The target is the ClpS core domain-containing adaptor protein of Vibrio azureus. Its binding site is an exposed strand with neighboring loops, presenting acidic side chains alongside a few hydrophobic ones. The binder is a 71-residue miniprotein.

Target sequence: MRAKTMADLLLSCPDCSKQACVKLGQVDRRNNLAWFRSWNCENCGLRIEEDGDETPNKIREILINEEGAWALILSEVSKKASAFKILRDVIGLSLQDVARLRKDKSGCVFIGTKEEVNFYQRKCGELGLELLVIDN

Starting binder sequence: MLRAEVYRDGDDWAVRLEFDENPFGRGVRVIRPYRTPRTIVRYRDRGDRYLVEVTGLRNRDDAVRFVEDAQ

In silico complex, binder last:
Amino acid sequence: MRAKTMADLLLSCPDCSKQACVKLGQVDRRNNLAWFRSWNCENCGLRIEEDGDETPNKIREILINEEGAWALILSEVSKKASAFKILRDVIGLSLQDVARLRKDKSGCVFIGTKEEVNFYQRKCGELGLELLVIDN
Amino acid sequence: MLRAEVYRDGDDWAVRLEFDENPFGRGVRVIRPYRTPRTIVRYRDRGDRYLVEVTGLRNRDDAVRFVEDAQ
């Protein structure tokens, strides 16, 4: 099932304070997940386009608020050294995160936007680690 | 390019460029060597004036070189 990659919002225009149309989302670029935000104010004509690689926390929070949070789950049978190495390489889990995950029966590796969990699921899957994506 | 400003932005460096023609129509893609994961590109279009702001650059030298490449 194809995931929605964009949220549409009405926010105060930074120039005129009237409502502006704001589009924001994430784009899978194979080796990284990029983000974008587009402003279009029909009142004053302001157009702004923003993009970057690491999604800012405020942008992630908006996407989660609009689309819900999603969780990436490691099954108990997959809890082994090779899986944890893949998780550290792809997702960037710390050694402390791995230690917590070994003890955590839920198996929750990561919580984020739908696009983030889909991206990590694909990257890990390419290395032989199958993860579950669930609505959090 | 009408103006360029290089400035410190917290622990990062930033650049503000102003153009009287749409710089993206010319394929302004010279930022790639200087991008970091935290780099944010913001393009503002007012019809006759275009502002490009780049934040999250690693150091002053990279920011200056980006301006030189963008001219």

The structures and binding effects that follow may be plausible, but all are computed and none is measured.

At the start, the binder's third strand pairs with the target: binder V41, Y43 and D45 form backbone hydrogen bonds with target D51, E49 and R47, respectively. Binder P37 adds another to target E54, and I40 rests against target W35. Binder R35 forms a salt bridge with target D51, R42 with target E50, and both R44 and R46 with target D15.

Each step alters the best design so far, called the parent. All swaps are in the binder, and residues belong to the binder unless assigned to the target.

## Step 1: Positions 24, 42 and 45

F24K, R42T and D45Q together give a better predicted binder. Q45 keeps the backbone bond to target R47 and adds another hydrogen bond to it. T42 still touches target E50 but gives up the salt bridge and the contact with target I48. Loop position 24 has no lasting contact either way. Removing an acid from beside an acidic surface may help, though no swap is isolated. This variant becomes the parent.

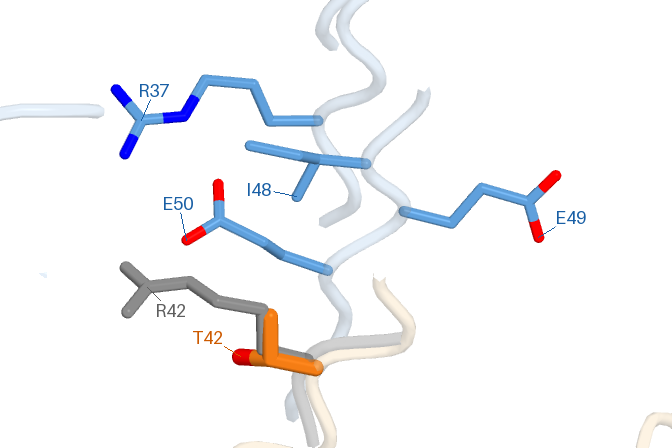
R42T near target I48, E49 and E50, with the old side chain gray, the new one orange and target residues blue. Dashes in these pictures mark polar contacts in a single prediction; the description keeps to bonds found in a majority of the models.

## Step 2: Positions 39, 44 and 45

With T39S, R44Q and Q45Y, predicted affinity is higher. Y45 lies against target R47 and E49, where a ring can cover the aliphatic parts of long charged side chains. Q44 retains target I48 but loses D15 and L46, while R46 picks up the target L46 contact. Loop position 39 only grazes the target. The added packing plausibly outweighs the lost salt bridge, and all three swaps carry forward.

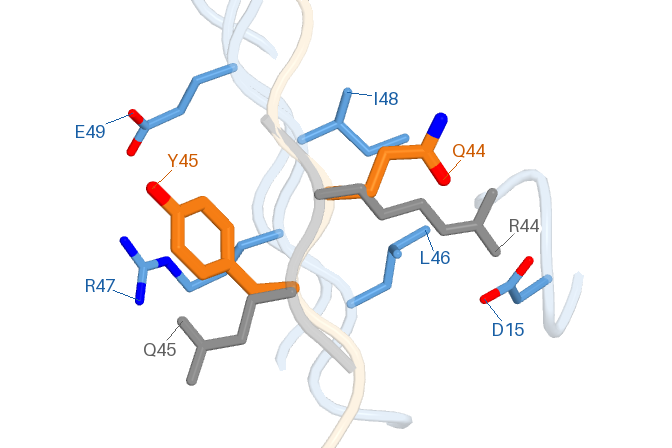
Q45Y and R44Q with target D15, L46, R47, I48 and E49.

## Step 3: Positions 37, 39 and 46

P37Q, S39N and R46Y are predicted to weaken binding greatly. No reliable complex emerges, so the new contacts are unknown. In the parent, P37 nestles against target E54 and R46 pairs with target D15, so both ends of the interface change at once. The parent stays.

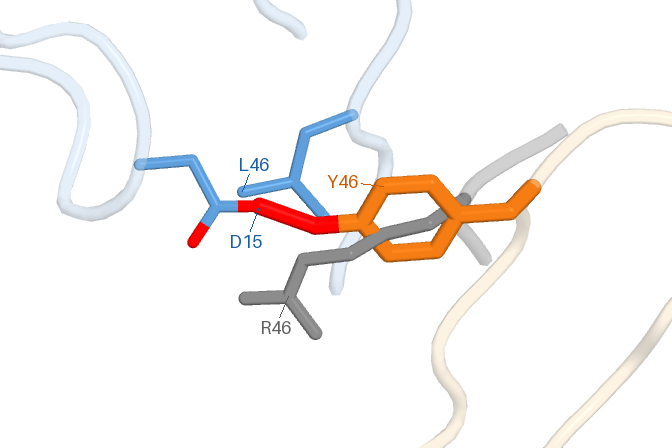
R46Y beside target D15 and L46.

## Step 4: Positions 3 and 69

R3S and D69E are predicted to be harmless. These positions, in the first strand and second helix, make no persistent target contact before or after. With nothing gained, neither swap is kept.

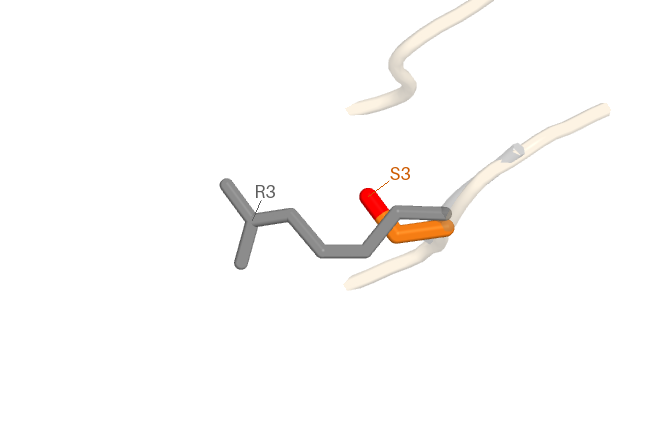
R3S, with no target residue close enough to draw.

## Step 5: Positions 35 and 46

The predicted effect of R35M with R46Y is strongly negative. In the parent, R35 bridges to target D53, though it also sits near the like-charged target R29. R46 engages target D15 and L46. Neither replacement holds a contact, and Q44 reaching target L46 does not compensate. Losing both salt bridges is a likely cause, and the variant is dropped.

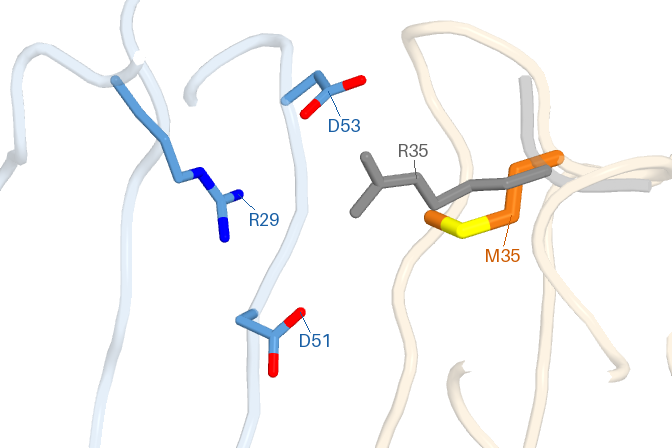
R35M near target R29, D51 and D53.

## Step 6: Positions 41, 43 and 45

V41P, Y43K and Y45K make a far poorer predicted binder, with no dependable pose. All three positions pair with the target's backbone in the parent. Proline lacks an amide hydrogen and fits strands badly, while K45 would bring positive charge near target R47. Either could contribute, and the parent stands.

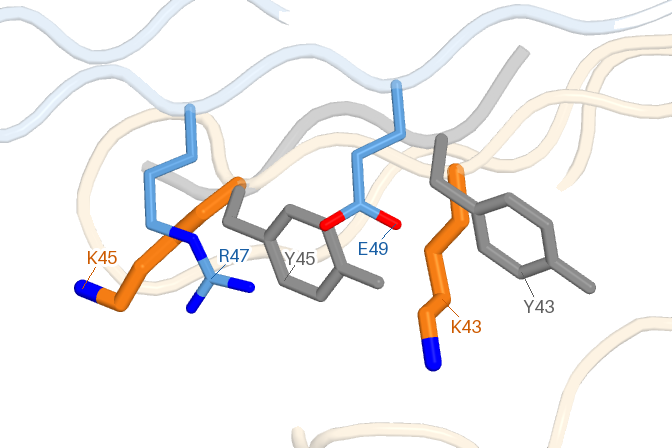
Y45K and Y43K, overlaid on the parent's pose, near target R47 and E49.

## Step 7: Positions 35, 40 and 45

Predicted affinity is much lower with R35A, I40L and Y45L. The model cannot place this binder with confidence. The swaps remove the charge that pairs with target D53, reshape the side chain against target W35, and take the ring off target R47 and E49. Their shares are unknown, and none is kept.

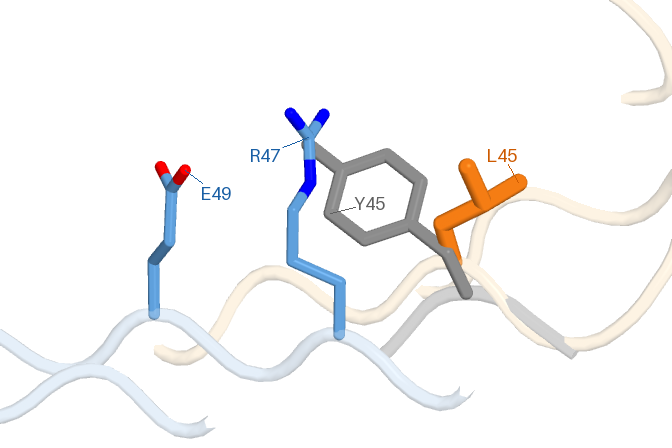
Y45L beside target R47 and E49.

## Step 8: Positions 41 and 44

V41W and Q44R leave predicted binding about the same. W41 preserves the backbone bond to target D51. R44 regains target D15 and L46, and the binder's R29 forms salt bridges with target E49 and D51. These additions bring no clear benefit, a reminder that more contacts need not mean a better design. The parent is unchanged.

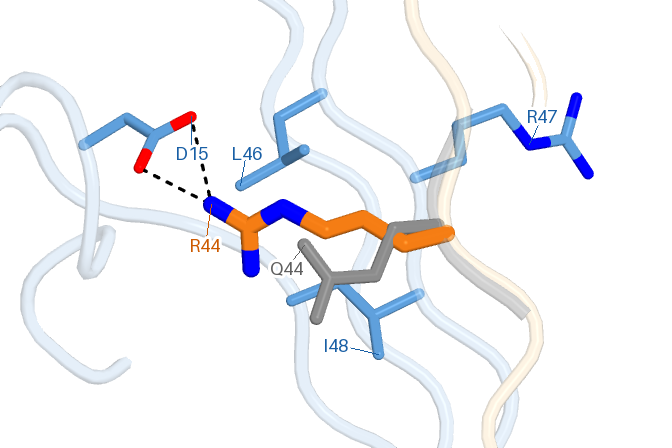
Q44R with target D15, L46, R47 and I48.

## Step 9: Positions 25, 43 and 45

G25D, Y43I and Y45D are predicted to be harmful. Loop position 25 stays off the interface, and both strand positions keep their backbone bonds. However, D45 lacks the ring's packing on target R47 and E49, and R46 loses target D15 and L46. Added negative charge may suit this acidic site poorly. The swaps are discarded.

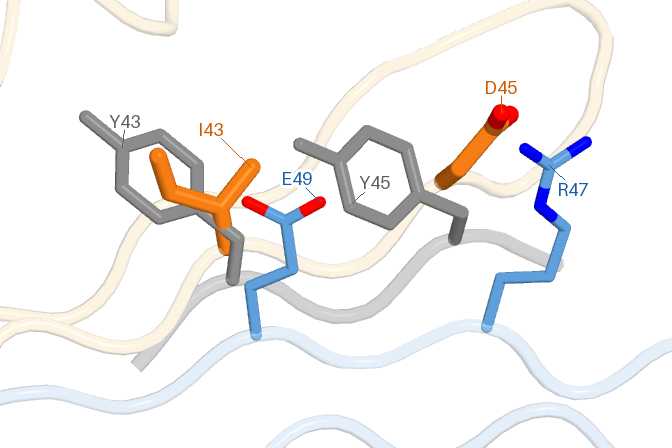
Y45D and Y43I near target R47 and E49.

## Step 10: Positions 41, 43 and 46

Combining V41A, Y43F and R46A is predicted to weaken binding sharply. The backbone bonds at 41 and 43 survive, and F43 takes over from Y45 in packing against target E49. A46, short and uncharged, reaches neither target D15 nor L46. That loss is a reasonable suspect, although A41 also favors a strand less than valine does. The parent remains.

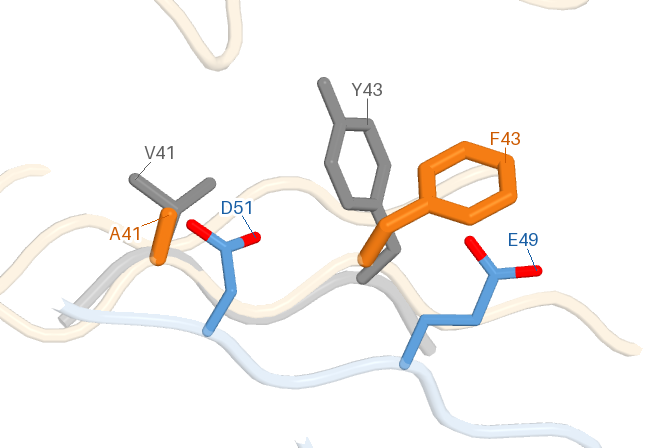
Y43F and V41A with target E49 and D51.

## Step 11: Positions 39, 44 and 45

S39R, Q44L and Y45N have a large negative predicted effect. There is no trustworthy pose to inspect. A long arginine replaces a serine that brushes target D51, G52 and D53, and the side chains over target I48 and R47 change too. The old contacts do not reveal the cause, and the variant is set aside.

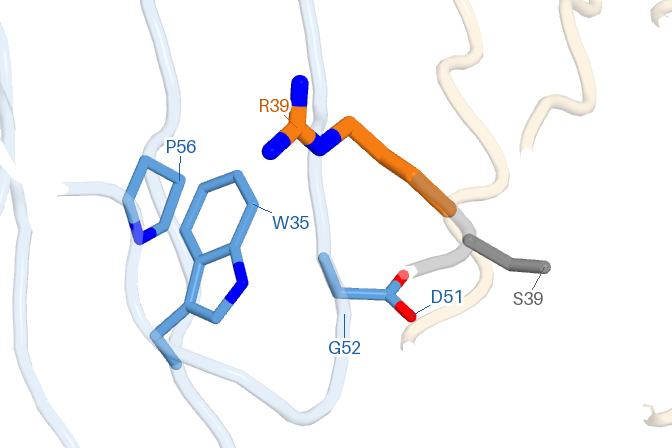
S39R, overlaid on the parent's pose, near target W35, D51, G52 and P56.

## Step 12: Positions 24, 39 and 42

For K24L, S39T and T42R, the predicted effect is neutral. R42 recovers its salt bridge to target E50 and its contact with target I48, while Y45 slips off target E49. Positions 24 and 39 remain marginal. The bridge to target E50 therefore seems optional, and the parent is retained.

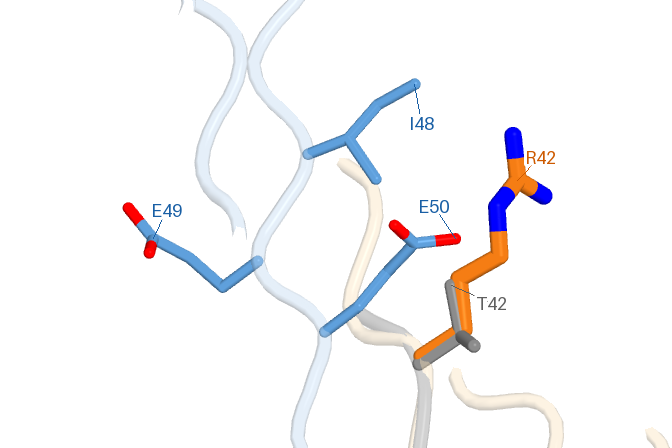
T42R with target I48, E49 and E50.

## Step 13: Positions 40, 45 and 46

I40Y, Y45E and R46M yield a much poorer predicted binder, whose position on the target is uncertain. Y40 could crowd target W35, E45 would put an acid near target E49, and M46 cannot form a salt bridge with target D15. None of the swaps carries forward.

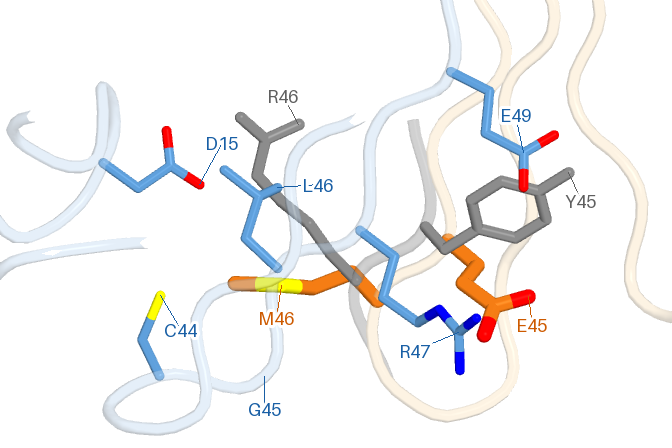
Y45E and R46M with target D15, L46, R47 and E49.

## Step 14: Positions 45 and 46

Y45R and R46N are predicted to be very harmful. R45 keeps its backbone bond but trades the ring's packing for a like charge beside target R47. N46 still touches target L46 and now meets target D15 through a hydrogen bond instead of a salt bridge. Both changes plausibly worsen the charge match, so the parent holds its place.

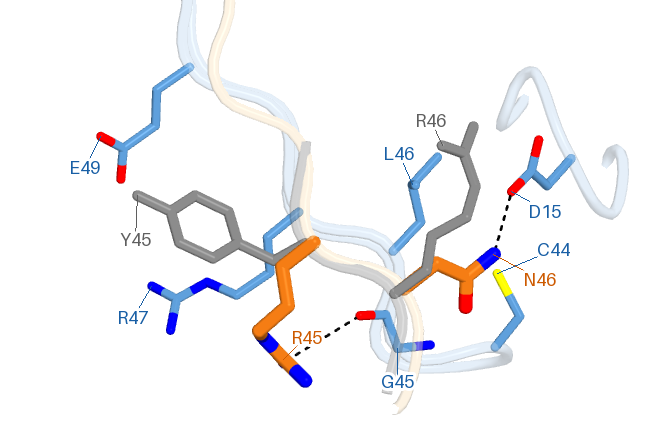
Y45R and R46N with target D15, L46, R47 and E49.

## Step 15: Positions 37 and 41

With P37V and V41M, predicted affinity is far lower and no convincing pose is found. The parent uses these positions for backbone bonds to target E54 and D51. Since position 41 accepts tryptophan in step 8, suspicion falls more on losing the proline, whose rigid ring may shape the loop. Both swaps are dropped.

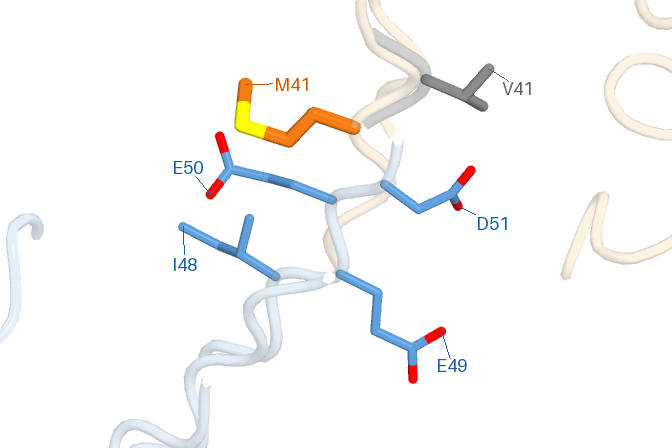
V41M, overlaid on the parent's pose, near target I48, E49, E50 and D51.

## Step 16: Positions 37 and 43

The pair P37S and Y43W is predicted to weaken binding substantially. Both backbone bonds persist, and W43 adds packing against target E49, but S37 no longer packs against target E54. This again suggests a role for proline, although the larger ring at 43 may share the blame. The parent stays.

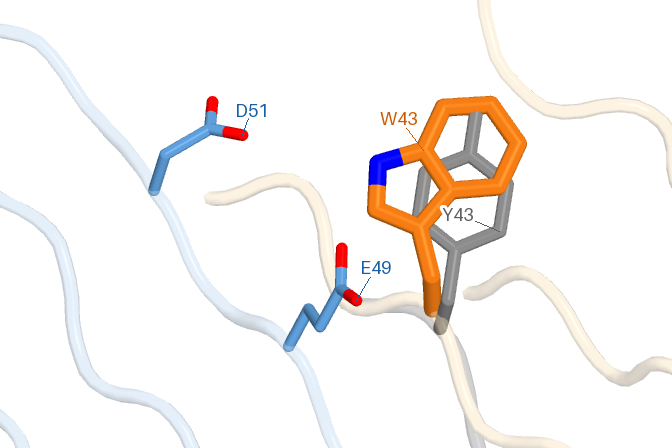
Y43W beside target E49 and D51.

## Step 17: Positions 28, 40 and 45

V28S, I40V and Y45S are predicted to be harmless overall. S28, in the first helix, loses a faint contact with target D51, and V40 still meets target W35. S45 keeps only its backbone bond, while Q44 gains target L46 and R46 gains target C44 and G45. The ring at 45 thus appears dispensable here, perhaps because its neighbors compensate. The swaps are not kept.

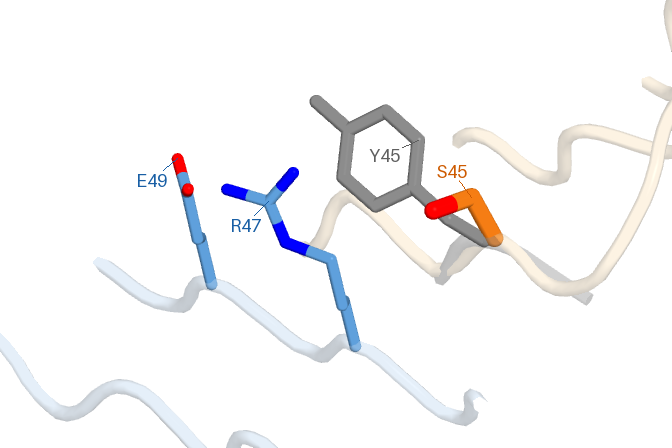
Y45S near target R47 and E49.

## Step 18: Positions 44 and 64

Q44V and V64E are predicted to strengthen binding. V44 rests against target I48 as glutamine did, and position 64, in the second helix, remains away from the target. The contacts do not explain the gain. Valine may suit both the strand and its hydrophobic neighbor, but the two swaps are not separated. Both are kept.

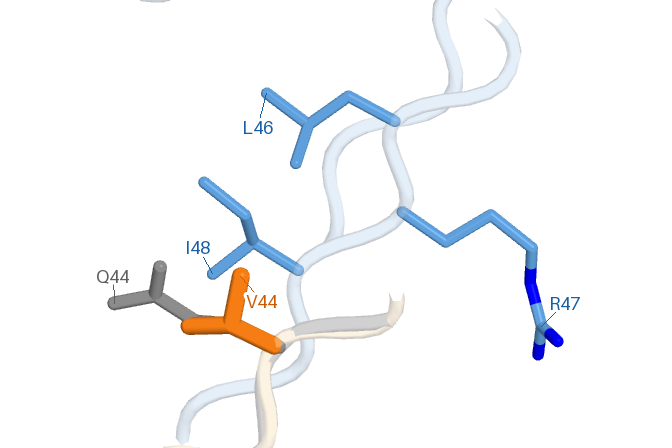
Q44V with target L46, R47 and I48.

## What the target wants

The best design comes from step 18. It differs from the start by F24K, T39S, R42T, R44V, D45Y and V64E, and is a far better predicted binder with a confidently modelled interface.

Final binder sequence: MLRAEVYRDGDDWAVRLEFDENPKGRGVRVIRPYRTPRSIVTYVYRGDRYLVEVTGLRNRDDAERFVEDAQ

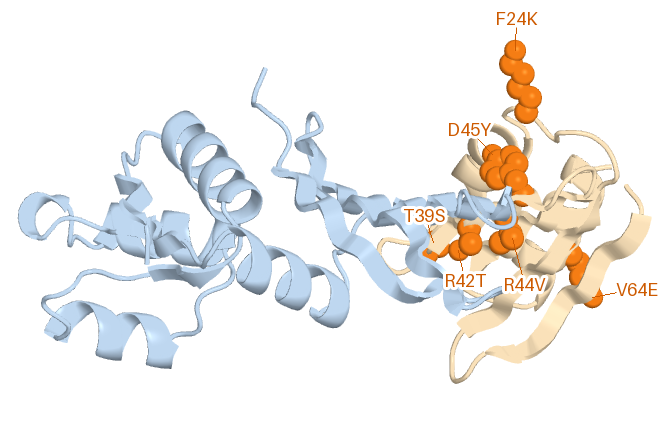
The final complex, with the target pale blue, the binder pale orange and side chains that differ from the start as orange spheres.

The predictions favor a binder strand whose positions 41, 43 and 45 pair with the backbone of target D51, E49 and R47. Around this pairing they favor arginine at 46 for target D15, arginine at 35 for target D51 or D53, and proline at 37 against target E54. Every variant replacing one of these three is a much poorer predicted binder, though each also carries other swaps.

Compact branched side chains suit position 40 against target W35 and position 44 against target I48. Position 42 accepts threonine or arginine, and tyrosine is the supported choice at 43. At 45, tyrosine covers target R47 and E49, though serine is tolerated. The predictions argue against charge of either sign at 45, proline within the paired strand, and adding salt bridges merely for their own sake.